The target is a bacterial 4Fe-4S ferredoxin iron-sulfur binding domain protein.

Target sequence: MPKKHEVIINRAWCKGCGLCIEICPKKVLGFDDQRKAQVERIEDCIGCRQCENICPDFAVTVKEGKEDA

Starting minibinder: GFEKLIDKAKEEHKDFLKDAGKTENKEEVVKIFVDNGFSKETAEQIADFLKEKGGEEVEKEFEKKFKKTRKKIKTPKDYKKMIIEILEAIVNNQ

The two are predicted to dock like this:
Amino acid sequence: MPKKHEVIINRAWCKGCGLCIEICPKKVLGFDDQRKAQVERIEDCIGCRQCENICPDFAVTVKEGKEDA
Amino acid sequence: GFEKLIDKAKEEHKDFLKDAGKTENKEEVVKIFVDNGFSKETAEQIADFLKEKGGEEVEKEFEKKFKKTRKKIKTPKDYKKMIIEILEAIVNNQ
Repeated sequence: MPKKHEVIINRAWCKGCGLCIEICPKKVLGFDDQRKAQVERIEDCIGCRQCENICPDFAVTVKEGKEDA
Repeated sequence: GFEKLIDKAKEEHKDFLKDAGKTENKEEVVKIFVDNGFSKETAEQIADFLKEKGGEEVEKEFEKKFKKTRKKIKTPKDYKKMIIEILEAIVNNQ
């Protein structure tokens, strides 16, 4: 199981441009009701960091979580 | 295609620089840059520069340097690397 990815959205800095949503190959991200990015399907994340890399507001962070014991 | 995504990302980044220059919380800005691949030293330099000069001056230099290097951007990773290099160049007066 490739768990341990977290995708964190800094809502204060996210402007809702949608680039992270568009670039994600697994459609992990979507818009919330305020048109900010949100995580919808974290289990499908492959850790490619494309969302983090494309975000022009630095509002998307991919973290590699620690393995659970 | 991808070129349109990069052009949109560039315009949105100019807005980010404006907002970062207006925030009073320097530590917040420094943390954002460090979390996105900048050294702490560079992140502090960028935060100080944005506060002193204002986001508009930084975005003008960003646009100028981005135009020279846009052809090299083929992936989101290229884009991120280019943004880091451009901002480092600006604060190091290159």

All structures and binding outcomes here are computed predictions, not measurements.

Q: Binder Leu5 touches target Leu19 and Glu22, while binder Tyr79 rests on target Ile54. What do the mutations L5M and Y79F do?

A: They are predicted to improve binding, and this variant becomes the current lead. Met5 additionally reaches target Ile23, Phe79 keeps the Ile54 contact, and binder Ala9 now meets target Pro56. Either mutation may suit this nonpolar patch.

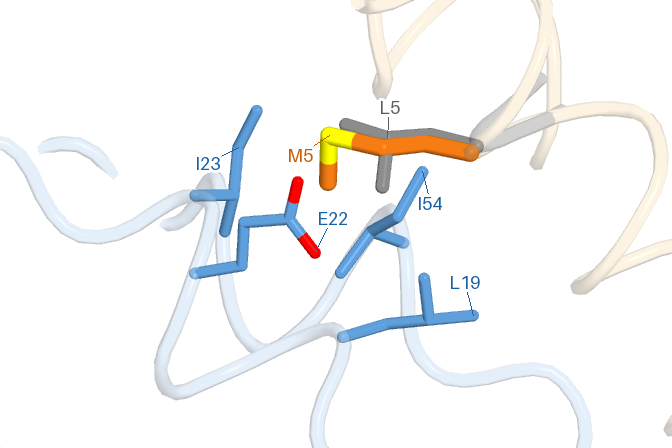
L5M, with the old side chain gray, the new one orange, and target Leu19, Glu22, Ile23 and Ile54 blue. Each close-up shows one of several predicted models, with close polar atoms joined by dashes; the text counts only contacts that most of the models share.

Q: Binder Met5 covers target Leu19, Glu22 and Ile23. Binder Phe16 lies against target Trp13, Asp57 and Phe58, and binder Ala20 grazes that tryptophan. How do M5K, F16W and A20N fare?

A: The variant scores far below the current lead and cannot be placed reliably on the target. Charge at position 5 or bulk at 16 could be responsible.

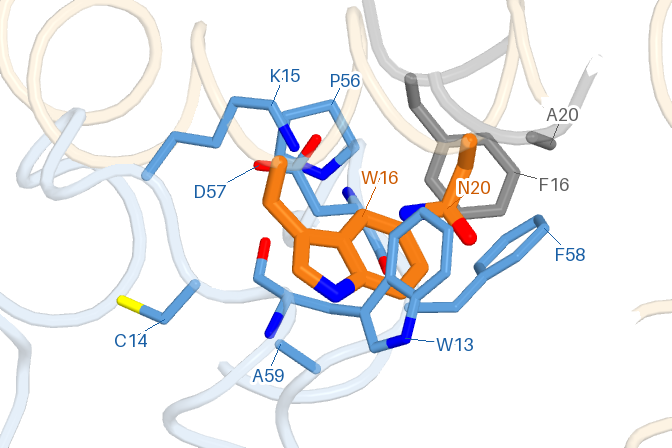
F16W and A20N overlaid on the earlier pose, near target Trp13, Asp57 and Phe58.

Q: Binder Glu12 touches target Cys17 and Pro56, near the similarly charged Asp57, while binder Thr23 has no stable contact. What about E12V with T23R?

A: The pair is predicted to be neutral and is not kept. Val12 touches only target Pro56, and Arg23 reaches target Trp13. Lost packing may offset the relief from charge repulsion.

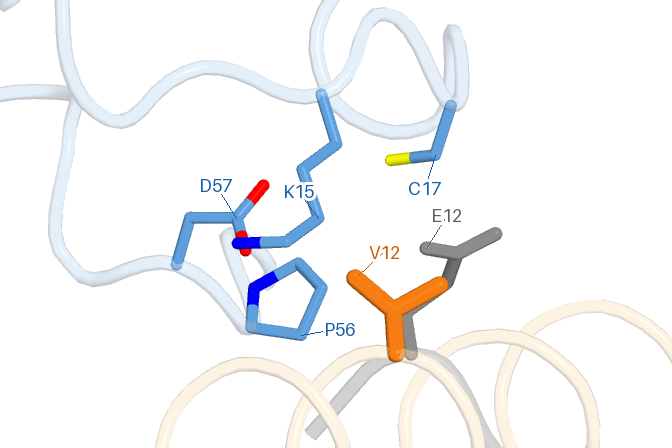
E12V beside target Cys17, Pro56 and Asp57.

Q: Binder Pro76 nestles among target Ile23, Gln50, Asn53 and Ile54. What if P76I joins F79R, also facing Ile54, and F16Y, facing target Trp13 and Phe58?

A: A much weaker binder is expected, and no dependable complex emerges. Arginine may be poorly suited to a nonpolar contact, though any of the three could contribute.

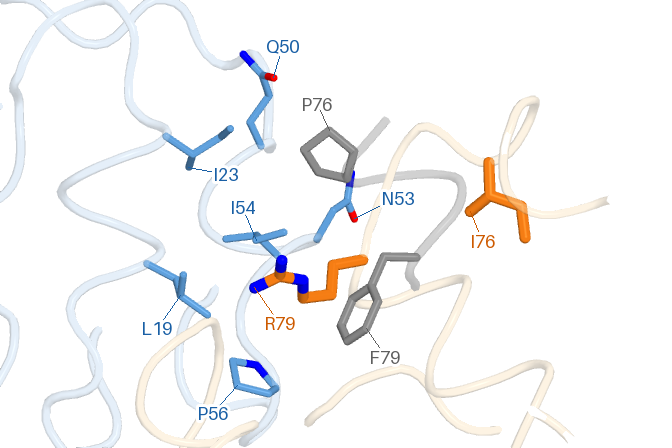
F79R and P76I overlaid on the earlier pose, near target Ile23, Asn53 and Ile54.

Q: Binder Ala9 and Glu12 both touch target Pro56. What follows from A9F with E12V?

A: This is predicted to impair binding. Phe9 spans target Ile54, Cys55 and Pro56, and Val12 meets target Lys15, Cys17 and Pro56, but binder Pro76 loses Ile54. The new ring may crowd out existing packing.

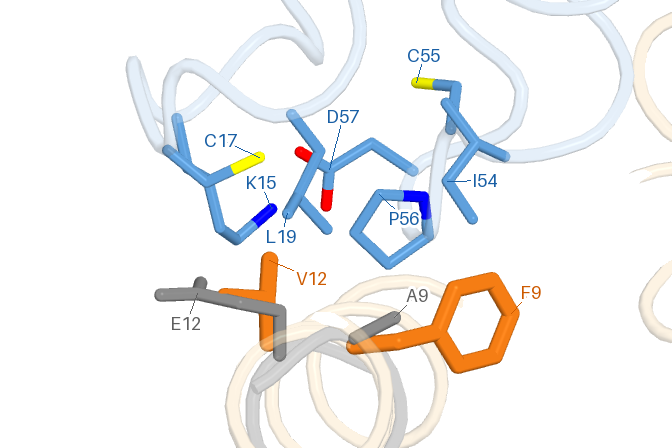
E12V and A9F near target Cys17, Ile54 and Pro56.

Q: Suppose M5V shortens the side chain on target Leu19, Glu22 and Ile23, while A9W enlarges the one on target Pro56. What happens?

A: The exchange is predicted to be strongly deleterious. Val5 touches only target Ile54, while Trp9 contacts target Leu19, Ile54 and Pro56 and hydrogen-bonds to the Ile54 backbone. Binder Phe38 and Pro76 lose target Phe58 and Asn53, respectively, suggesting that bulk at position 9 shifts the fit.

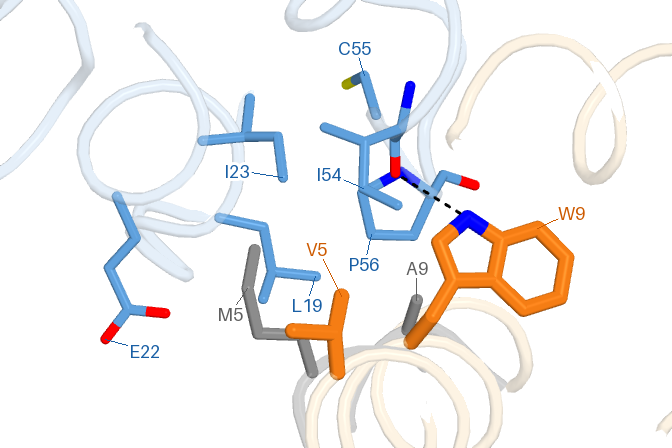
A9W and M5V near target Leu19, Ile54 and Pro56.

Q: Binder Lys80 lies along target Asn53 and Phe58, sharing the latter with binder Phe16. How do F16W and K80Y perform?

A: They score far below the current lead, leaving the bound arrangement uncertain. Larger rings may not fit around target Phe58, but neither mutation is tested alone.

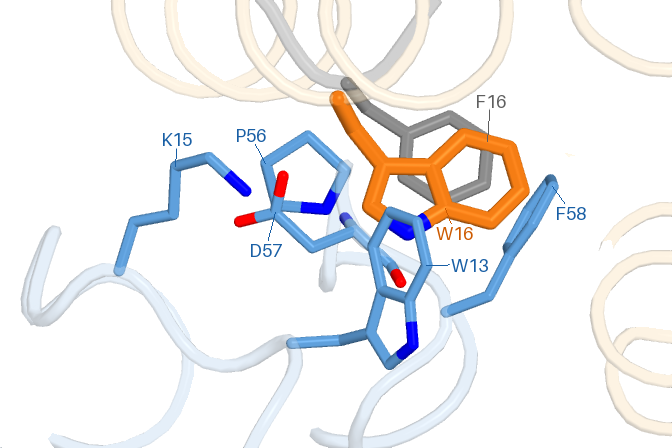
F16W overlaid on the earlier pose, near target Trp13, Asp57 and Phe58.

Q: Binder Met5 and Pro76 both count target Ile23 among their contacts. What comes of M5N and P76L?

A: They are predicted to diminish binding. Asn5 retains only target Leu19, and Leu76 loses target Asn53. A short polar side chain probably covers this patch less well than methionine, and proline's compact ring may matter too.

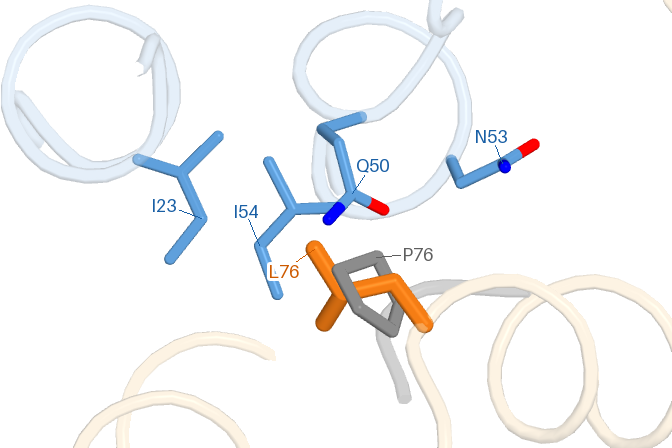
P76L among target Ile23, Gln50, Asn53 and Ile54.

Q: Binder Ala9 meets target Pro56 from the first helix, while binder Val29, in the second, makes no lasting target contact. What about A9P with V29A?

A: The result is expected to be a far weaker binder, with no trustworthy placement. Proline may disrupt the first helix, and the smaller Ala29 could loosen the fold.

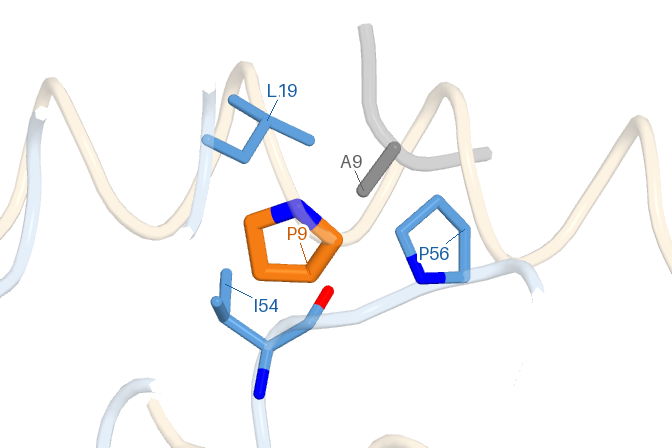
A9P overlaid on the earlier pose, near target Leu19, Ile54 and Pro56.

Q: Binder Asp19 forms a salt bridge with target Lys15 and, like binder Phe16, touches target Trp13. Where do F16I and D19L land?

A: They score far below the current lead. Ile16 misses target Phe58, Leu19 cannot form the salt bridge, and binder Glu28 stops packing against target Trp13. Binder Asn36 and Lys80 gain hydrogen bonds to the target backbone, apparently too little to compensate.

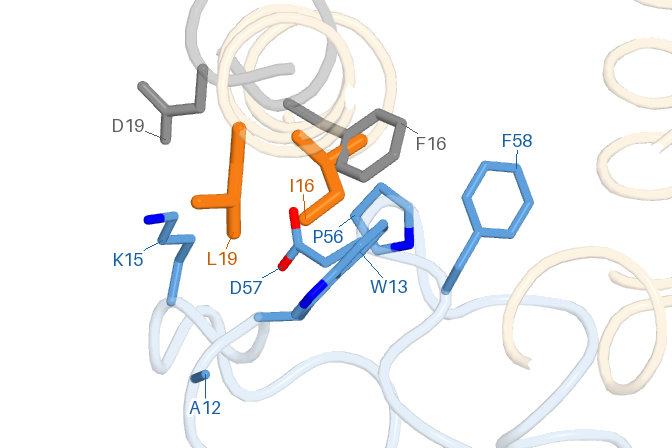
F16I and D19L near target Trp13, Lys15 and Phe58.

Q: Binder Lys8 and His13 hydrogen-bond to the backbone of target Cys17 and Pro56, respectively. What happens with K8Y and H13V, plus P76E at the patch around target Ile54?

A: The combination is predicted to be deleterious. Both hydrogen bonds vanish, and binder positions 13 and 38 lose target Phe58. Glu76 keeps proline's contacts but puts charge beside nonpolar residues, which may add to the cost of the missing bonds.

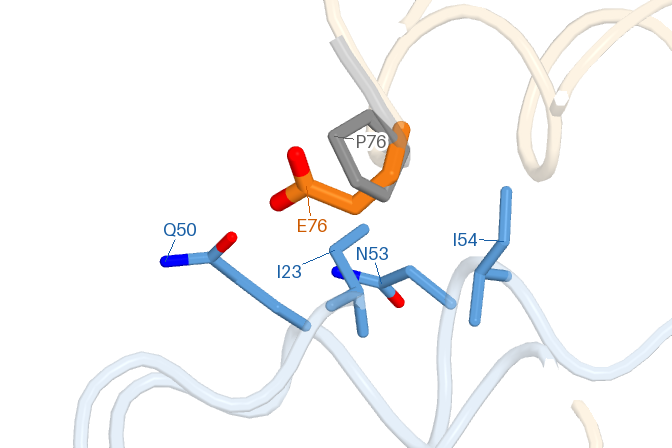
P76E among target Ile23, Gln50, Asn53 and Ile54.

Q: Binder Glu12 still rests on target Cys17 and Pro56 near Asp57, and binder Leu87 has no regular target contact. What do E12V and L87H bring?

A: They are predicted to boost binding, and both enter the current lead. Val12 touches target Pro56, binder Asp15 gains target Lys15, and His87 stays off the interface. Removing repulsion may help, but E12V brings no gain in its earlier pairings, so the contacts do not fully explain this.

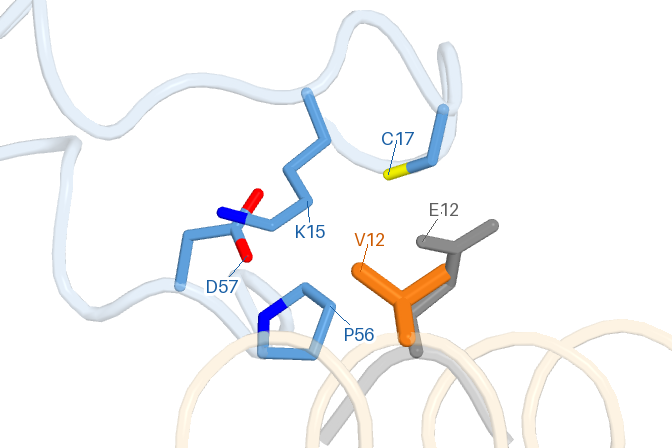
E12V beside target Lys15, Pro56 and Asp57.

Q: Binder Phe16 bridges target Trp13, Asp57 and Phe58, while binder Thr23 now just brushes the tryptophan. How does F16I fare with T23I?

A: This pair is predicted to impair binding severely. Ile16 trades target Phe58 for Lys15. Ile23 reaches target Trp13, but that residue loses its contact with binder Asp19 and its hydrogen bond to binder Glu28. Isoleucine seems unable to match the reach of a phenyl ring.

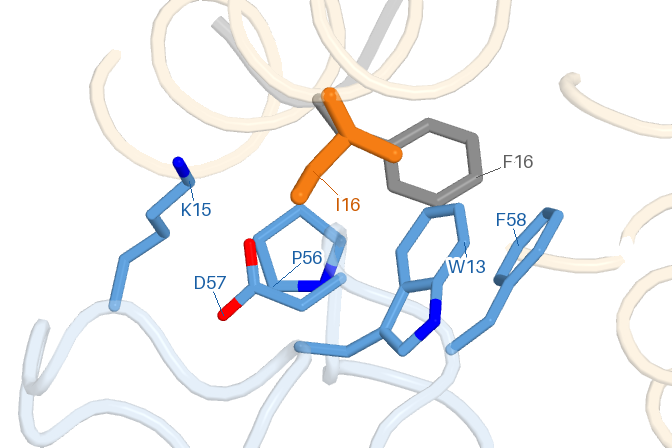
F16I near target Trp13, Lys15, Asp57 and Phe58.

Q: Binder Asp15 touches target Lys15, and binder Ile32 contacts target Trp13 and Phe58. What is the effect of D15E with I32Y?

A: A much weaker binder is expected. Glu15 only skims target Lys15, Tyr32 loses target Phe58, and binder Asp19 slips off target Trp13. Tyrosine may be too large to sit against both aromatic residues.

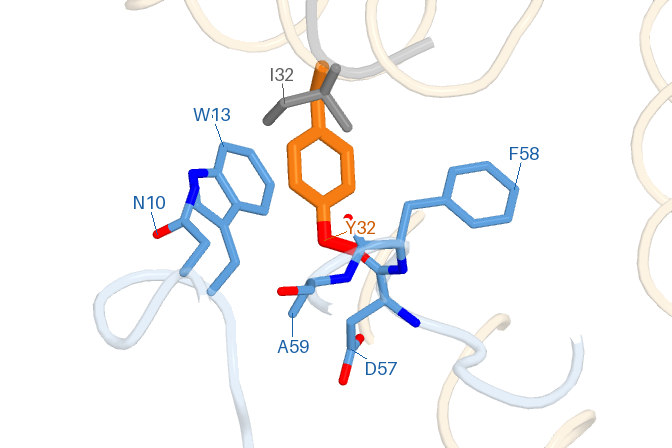
I32Y near target Asn10, Trp13 and Phe58.

Q: Binder Ile32 and Phe33 both lean on target Phe58, while binder Gly1 has no settled contact. What about G1S, I32V and F33Y?

A: This variant is expected to be a stronger binder and becomes the current lead. Val32 retains target Trp13 and Phe58, Tyr33 retains Phe58, and Ser1 remains unengaged. The fit may be subtly better, but the unchanged partners do not reveal which mutation helps.

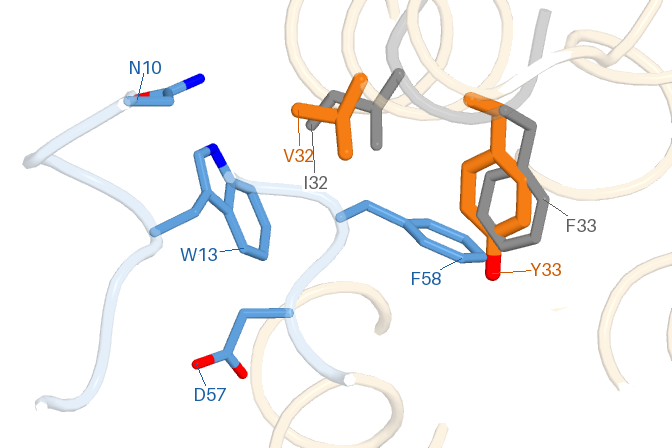
I32V and F33Y near target Trp13 and Phe58.

Q: Binder Met5 covers target Leu19, Glu22 and Ile23, and binder Val12 now touches target Cys17 and Pro56. What do M5L and V12Y do?

A: They score about level with the current lead, which stays. Leu5 swaps target Ile23 for Ile54, Tyr12 adds target Lys15, and binder Ala9 loses target Pro56. These changes may cancel.

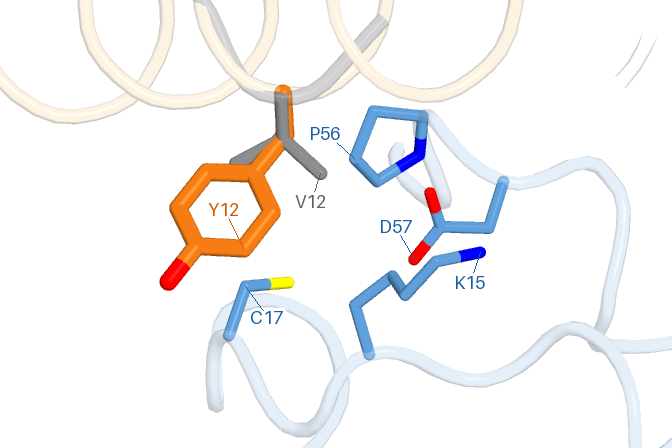
V12Y beside target Lys15, Cys17 and Pro56.

Q: Binder Thr23 hardly reaches target Trp13, and binder Lys65 has no persistent target contact. How do T23R and K65R compare?

A: They are predicted to be neutral and are not adopted. Arg23 again settles against target Trp13, while Arg65 gains no partner. This extra loop contact appears to add little.

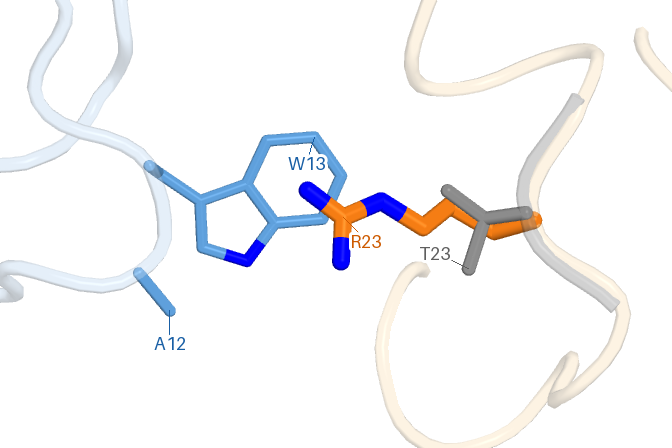
T23R near target Ala12 and Trp13.

The best design carries G1S, L5M, E12V, I32V, F33Y, Y79F and L87H, and it scores far above the starting minibinder.

Final sequence: SFEKMIDKAKEVHKDFLKDAGKTENKEEVVKVYVDNGFSKETAEQIADFLKEKGGEEVEKEFEKKFKKTRKKIKTPKDFKKMIIEIHEAIVNNQ

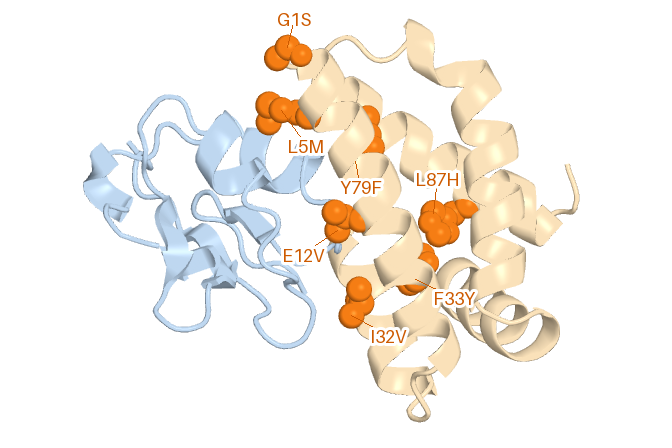
The final complex, with the target pale blue, the binder pale orange and the mutated side chains as orange spheres.

The predictions favor a binder that encloses target Trp13 and Phe58, with phenylalanine at binder position 16, a compact aliphatic residue at 32 and aromatic rings at 33 and 38. Over target Leu19, Ile23 and Ile54, they favor nonpolar binder residues: methionine or leucine at 5, proline at 76 and phenylalanine at 79. Beside target Pro56, alanine suits binder position 9, while 12 accepts uncharged valine or tyrosine. The favored designs also keep hydrogen bonds from binder Lys8, His13 and Glu28, and the salt bridge from binder Asp19 to target Lys15.

Because the mutations come in groups, these preferences are inferences. With that caution, the predictions argue against replacing binder Phe16, placing large rings at 9 or 32, putting proline at 9, or bringing charged or strongly polar side chains to 5, 76 and 79.